Client: The target is a putative pre-16S rRNA nuclease from Candidatus Aminicenantes bacterium: MDQPRLRKISEEKKVFSSKPLTRILAIDYGEKWIGLAVSDPLQLTAQPLGTHLLGTEEENRLFFADLLKKYEVSLIVIGWPLKMNGQPGNQANLVEKFAQWLKNNFGLPVVLWDERLTTRQAQALLQEQKIKAIKGKKIEHTLVAVLLLEAFLERKKLDESAP

My starting minibinder is: MEEEEYEREFREYFFERFERAIERLMKELREAYRSGDEELAKLAEEALKDAEATFEWFMRELA

Predicted structure:
Amino acid sequence: MDQPRLRKISEEKKVFSSKPLTRILAIDYGEKWIGLAVSDPLQLTAQPLGTHLLGTEEENRLFFADLLKKYEVSLIVIGWPLKMNGQPGNQANLVEKFAQWLKNNFGLPVVLWDERLTTRQAQALLQEQKIKAIKGKKIEHTLVAVLLLEAFLERKKLDESAP
Amino acid sequence: MEEEEYEREFREYFFERFERAIERLMKELREAYRSGDEELAKLAEEALKDAEATFEWFMRELA
């Protein structure tokens, strides 16, 4: 009834290599404002970093250079608002361009997170009417970024636990 | 009225998930102490401090 040796070796390697992980940055992209969230170093929680007003390309480059260095970010996740038929619309295309800009400037992997991969609860909170209802608090982009990061971390956890 | 309902929905969602995240962090911290892994303990303690700040942010913005 013993487990296969390959599985046992992999599990032992996980235990010994569960040393410090880097942080994951999540971005809710808007043309003017972006929301930011970052994981803890163990990639277990999603933490709000606030909403940021995009500026010139040089200002944005400096902003992200400082942010990515400060938190030692190794992966960026950006919400990808695909249409219901799976095709990108204007906003999804802008996100794709922004993701490429990040890759080109910082050399980090960038994941476009399909919002349809979130849980039913998270999808319900992402409805435009609910997001707009909190717009006056200037935190809606931040909350969406936290939502996206939580969904990504949960999916990542499930993938690591599955065969 | 609708705005308050939506704020409550956001608050309830994040609070529930926050509690689960804290439970996982505490598990990691206890394991780090038990194993004597000082580096992991530092990271778990940092994560808990970040989680406390996150909780305060949610209470301030969504309460």

Consultant: All structures and outcomes here are predicted rather than measured, so real binding may differ.

Client: What happens with Y to F at position 6, Y to W at 13, R to K at 24 and T to V at 54? The binder's tyrosines touch target residues including K130 and L125, R24 lies near target K157, and T54 meets target P48.

Consultant: This variant scores below the start. The binder shifts, W13 meets target L143 and L147, and E7 loses its salt bridge to target K137, a possible cost of the move.

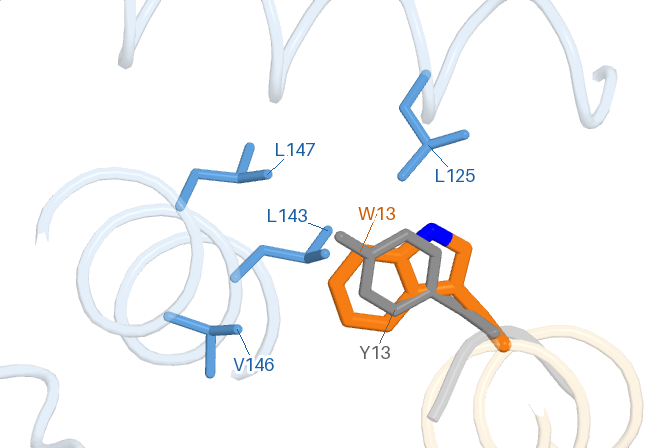
Y to W at position 13 near target L143 and L147, with the old side chain gray, the new orange and the target blue. These views use one predicted model apiece and draw its polar contacts as dashes; the discussion ignores those that don't recur across predictions.

Client: And Y to Q at position 6, F to W at 10, R to Y at 17 and L to Y at 25? F10 sits among target L125, I131, I134 and L143, while R17 pairs with target E150.

Consultant: Computed binding goes down sharply. W10 keeps those hydrophobic neighbors, but Y17 cannot form the salt bridge. With several hydrogen bonds gained, the contacts don't explain so large a drop.

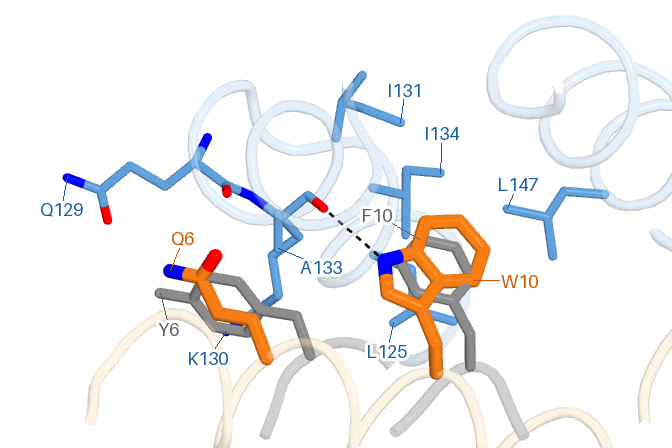
F to W at position 10 and Y to Q at 6, near target L125, K130 and I134.

Client: What about R to K at position 24 and A to S at 47? A47 rests against target D40.

Consultant: That is superior by the score and becomes the baseline. S47 hydrogen bonds to target D40 and the L42 backbone, and K24 touches target L44. The small hydroxyl may suit this loop, and repulsion from target K157 may ease, but neither substitution is isolated.

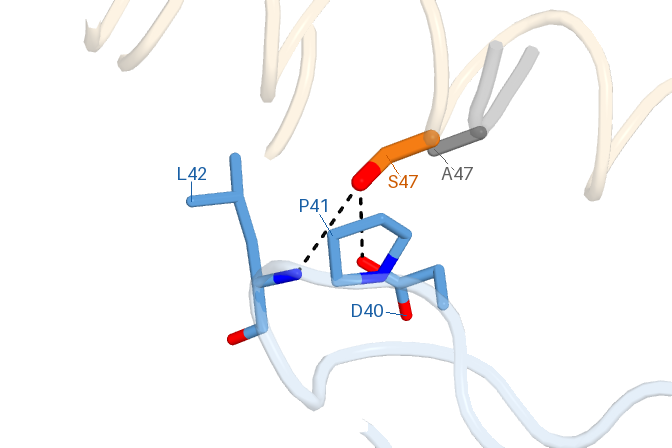
A to S at position 47, beside target D40, P41 and L42.

Client: How about E to K at positions 3 and 7, A to Q at 21 and L to M at 62? Both glutamates pair with target K137.

Consultant: It scores far below the baseline. K3 and K7 touch target A133 and I134 instead. Reversing two charges beside a lysine probably outweighs the salt bridges gained elsewhere.

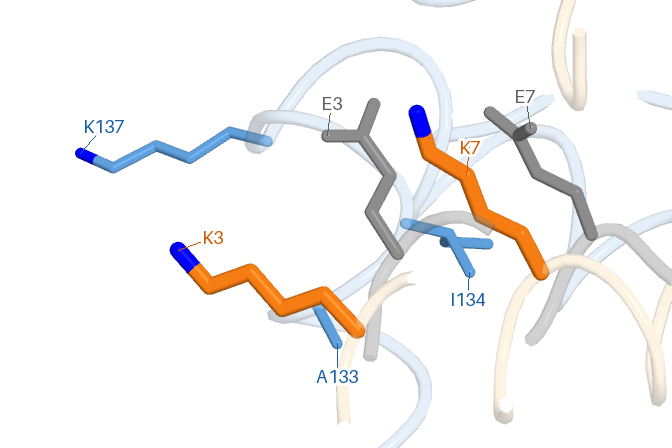
E to K at positions 3 and 7, near target A133, I134 and K137.

Client: And E to Q at position 7 with S to H at 47? The old residues engage target K137 and D40, respectively.

Consultant: This is far inferior by the score, with no reliable placement of the binder. Histidine may be too large for the loop, and glutamine gives up a complementary charge.

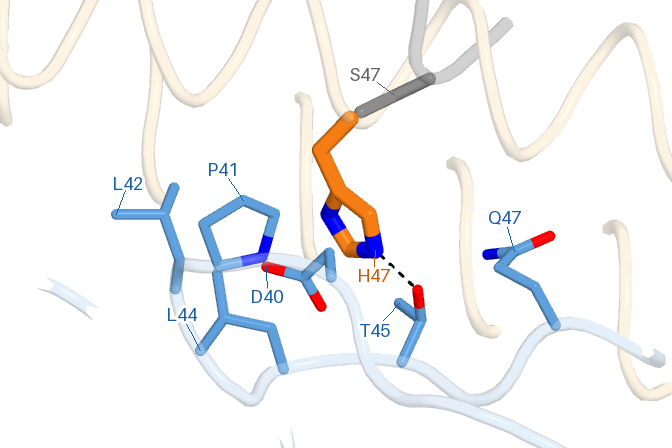
S to H at position 47, near target D40 and L42.

Client: What of A to Q at position 21, K to R at 24, L to F at 43 and L to A at 62? L43 touches target P41 and L42, and L62 touches target L143.

Consultant: Computed binding goes down steeply. F43 trades target L42 for L21, A62 leaves target L143, and E3 and E7 lose contacts with target K137. These losses may outweigh the new polar contacts.

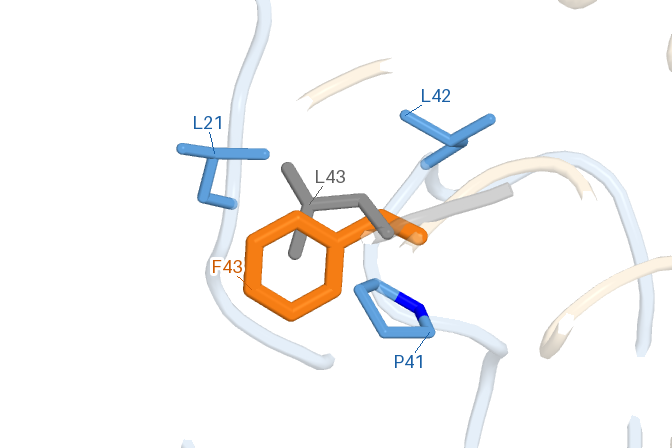
L to F at position 43, near target L21, P41 and L42.

Client: Take E to K at position 16, R to Q at 17, Y to E at 33 and A to M at 51. Only R17 has steady contacts, with target Q121 and E150.

Consultant: The variant scores above the baseline, so all four carry forward. Q17 stays against target E150 without a salt bridge, M51 grazes target T45, and K16 and E33 have no steady partners. Extra packing by binder Y6 and F10 may help, but the cause is unclear.

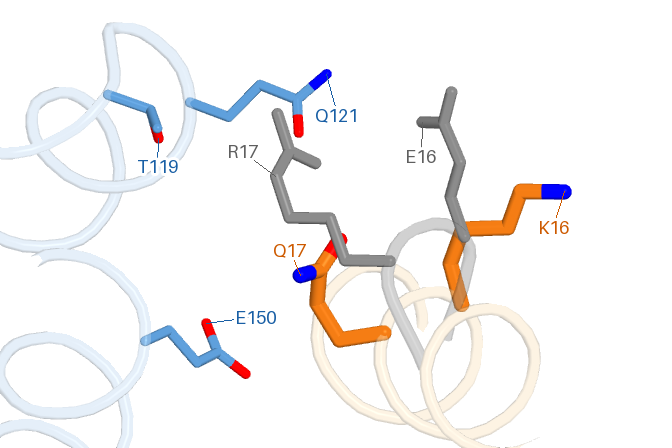
R to Q at position 17 and E to K at 16, with target Q121 and E150.

Client: What about Y to I at position 13, F to A at 14, R to G at 34 and D to E at 50? Both rings touch target L147, and D50 pairs with target R23.

Consultant: Computed binding is about unchanged, and the baseline stays. The binder shifts, with I13 and A14 on target L143. E50 keeps the salt bridge and adds a hydrogen bond to target Q47, perhaps offsetting the lost rings.

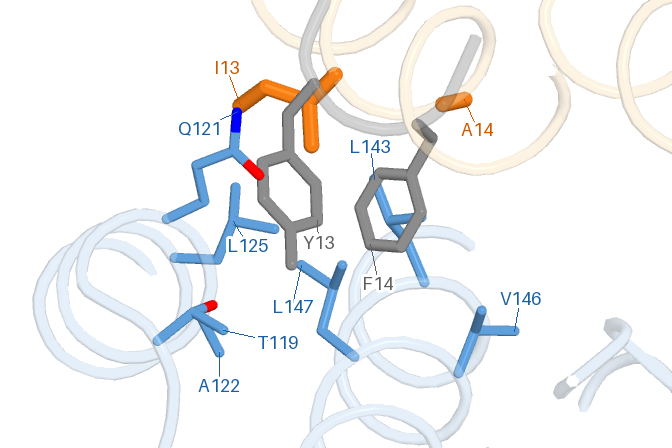
Y to I at position 13 and F to A at 14, near target Q121, L143 and L147.

Client: And L to I at position 43 with E to P at 61? L43 contacts target L21 and L42, and E61 contacts target I139.

Consultant: It scores far below the baseline, and its placement is uncertain. Proline may disrupt the end of the second helix, while isoleucine also favors helices less than leucine does.

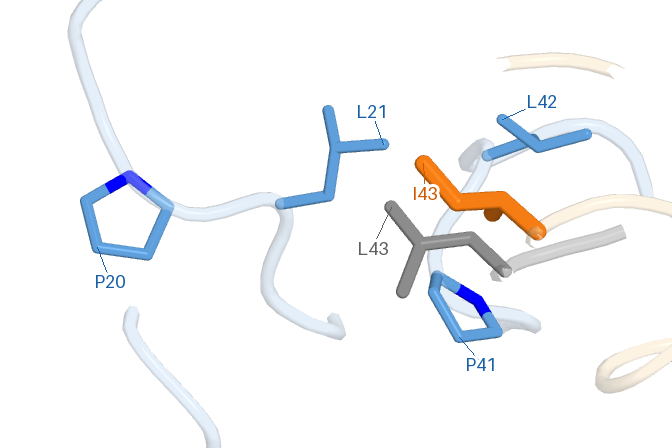
L to I at position 43, near target L21 and L42.

Client: How does Y to I at position 13 fare with L to T at 40? Y13 touches target Q121, L125 and L147 and hydrogen bonds to E150, while L40 meets target L42.

Consultant: It is much inferior by the score. I13 retains only target L125, and T40 still meets target L42. Since I13 is tolerated in another combination, the cost may come from polar threonine beside a leucine or from missing compensation.

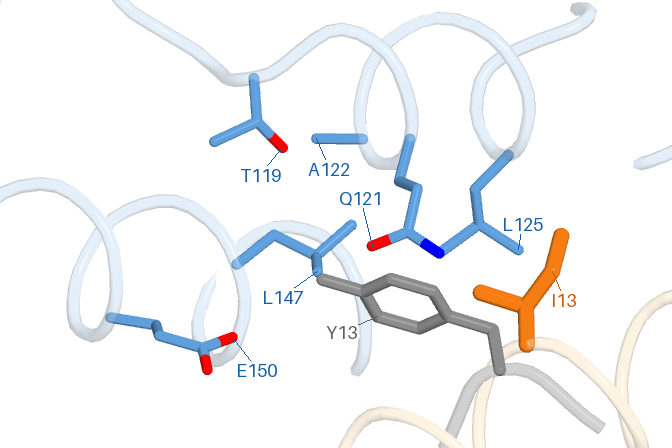
Y to I at position 13, near target L125, L147 and E150.

Client: What about F to L at position 10 and L to I at 43? F10 spans target L125, K130, I131, I134 and L143.

Consultant: Computed binding goes down a long way. L10 reaches only target L125 and L143, suggesting it underfills the patch. However, I43, now on target P41 and L42, appears in two poor variants and may share the blame.

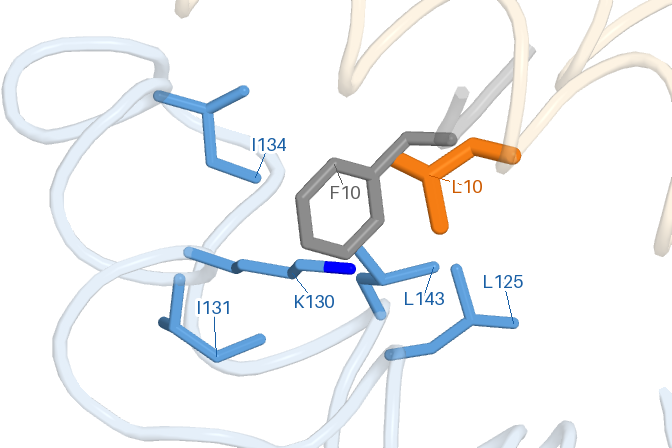
F to L at position 10, among target L125, I131, I134 and L143.

Client: And E to Q at position 7, R to M at 20, E to L at 28 and D to F at 50? D50 forms the salt bridge with target R23.

Consultant: The result scores far below the baseline. F50 lies against target V38, Q47 and Y71, which may not repay taking away the arginine's charged partner.

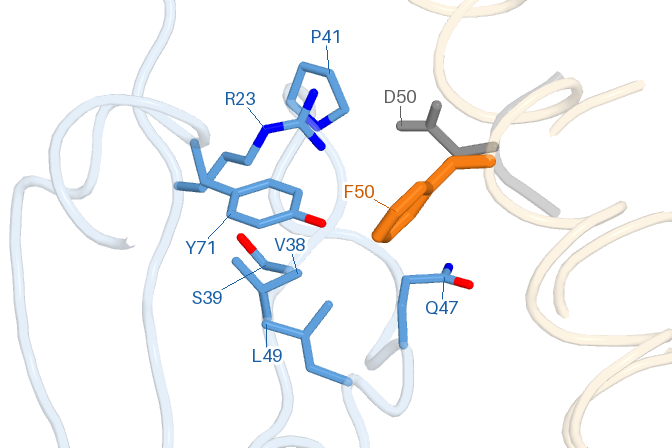
D to F at position 50, near target R23, Q47 and Y71.

Client: Consider E to R at position 3, Y to Q at 13, K to N at 24 and A to I at 44. E3 touches target A133, Y13 covers target L125 and L147, and the others make only glancing contact.

Consultant: By the score it is greatly inferior, and no dependable arrangement emerges. Lost hydrophobic packing, a positive charge near target K137 and crowding at target L42 are all possible causes.

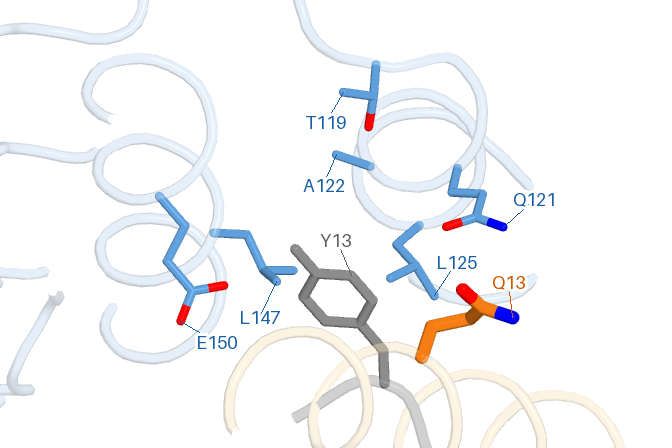
Y to Q at position 13, near target Q121, L125 and L147.

Client: What of E to D at position 3 and S to R at 47? E3 meets target A133, and S47 hydrogen bonds to target D40.

Consultant: Computed binding goes down heavily, leaving no trustworthy pose. Arginine could in principle pair with aspartate, but the similar result with histidine suggests there is little room here.

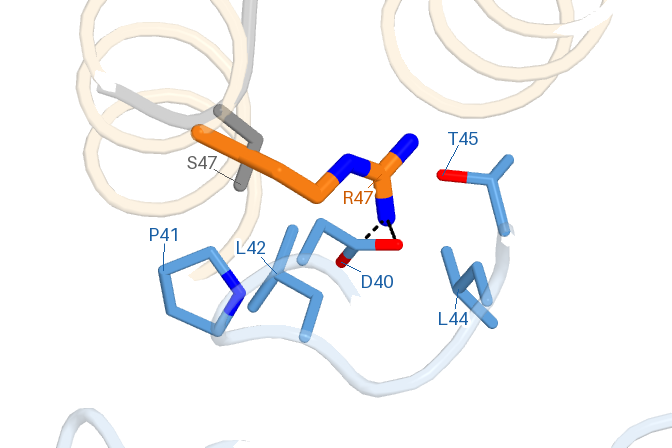
S to R at position 47, near target D40 and L42.

Client: How about E to I at position 7, F to Y at 14, Q to L at 17 and F to Y at 58? F14 lies on target L143, V146 and L147, and the others touch target K137, E150 and P48, in order.

Consultant: This scores far below the baseline. The binder moves and Y14 has no steady contact. Since alanine is tolerated there in one variant, burying a hydroxyl may be more troublesome than losing the ring.

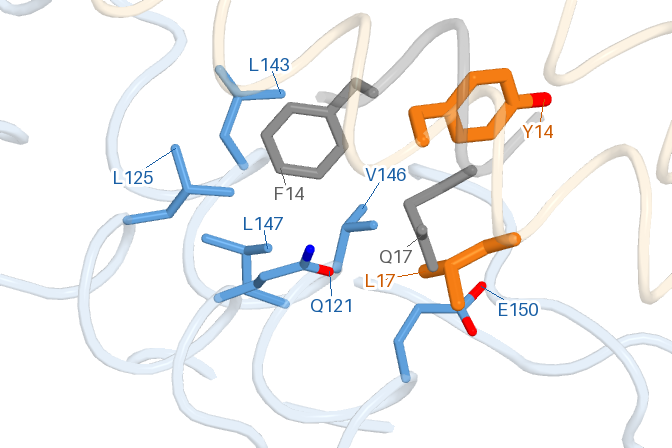
F to Y at position 14 and Q to L at 17, near target L143, L147 and E150.

Client: And E to D at position 9, F to S at 10, K to T at 24 and L to I at 62? E9 pairs with target K130, next to F10's hydrophobic patch.

Consultant: That variant is far inferior by the score. The binder shifts, D9 loses the salt bridge, and S10 only brushes target L125 and Q129. Both side chains are probably too short, and serine too polar.

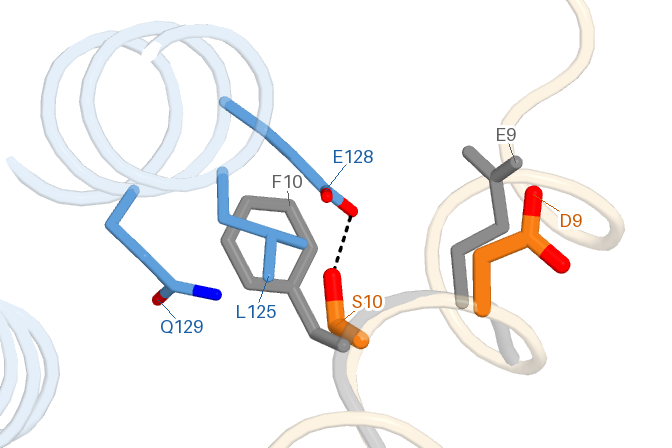
F to S at position 10 and E to D at 9, near target L125 and Q129.

Client: What about Q to L at position 17, L to I at 40, A to P at 44 and A to L at 53? Q17 touches target E150, and L40 meets target L42, which A44 grazes.

Consultant: Computed binding goes down greatly. L17 stays beside target E150, while I40 loses target L42 and P44 rests on it. Proline probably distorts the second helix, and leucine offers the glutamate no polar partner.

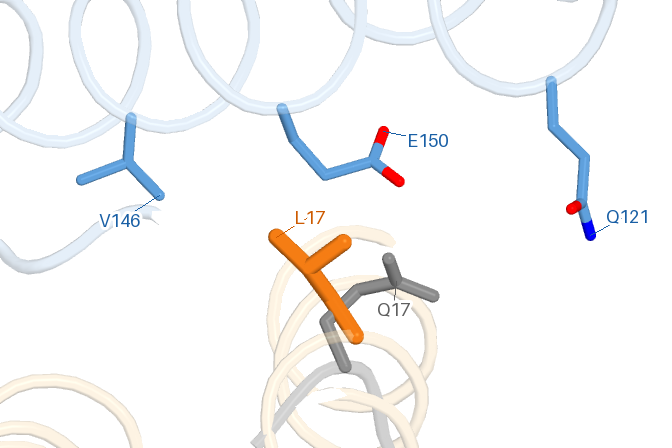
Q to L at position 17, near target Q121, V146 and E150.

Client: Which design is best overall?

Consultant: The one carrying K16, Q17, K24, E33, S47 and M51, which scores far above the start and has a confidently predicted interface: MEEEEYEREFREYFFKQFERAIEKLMKELREAERSGDEELAKLAEESLKDMEATFEWFMRELA

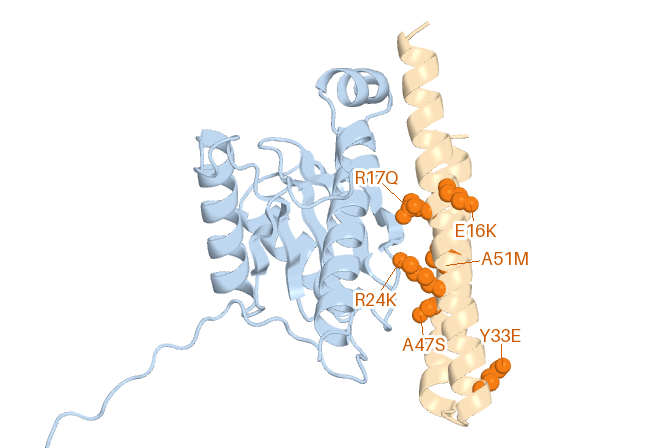
The final complex, with the target pale blue, the binder pale orange and the substituted side chains as orange spheres.

Client: So what does this target want from a binder?

Consultant: Substitutions always come in groups here, so individual preferences are inferred. On the binder's first helix, the predictions favor phenylalanine at 10 against target L125, I131, I134 and L143. Y13 and F14 extend that packing, although smaller hydrophobic residues can be tolerated there. Acidic residues at 3, 7 and 9 suit the nearby target lysines.

On the second helix, they favor leucines at 40 and 43 against target L42, a small hydrogen bond donor at 47 for target D40, and an acid at 50 for target R23. W57, never varied, spans target P48, I139, T142 and L143. They disfavor bulk at 47, a smaller residue at 10, positive charge near target K137 and proline within the helix.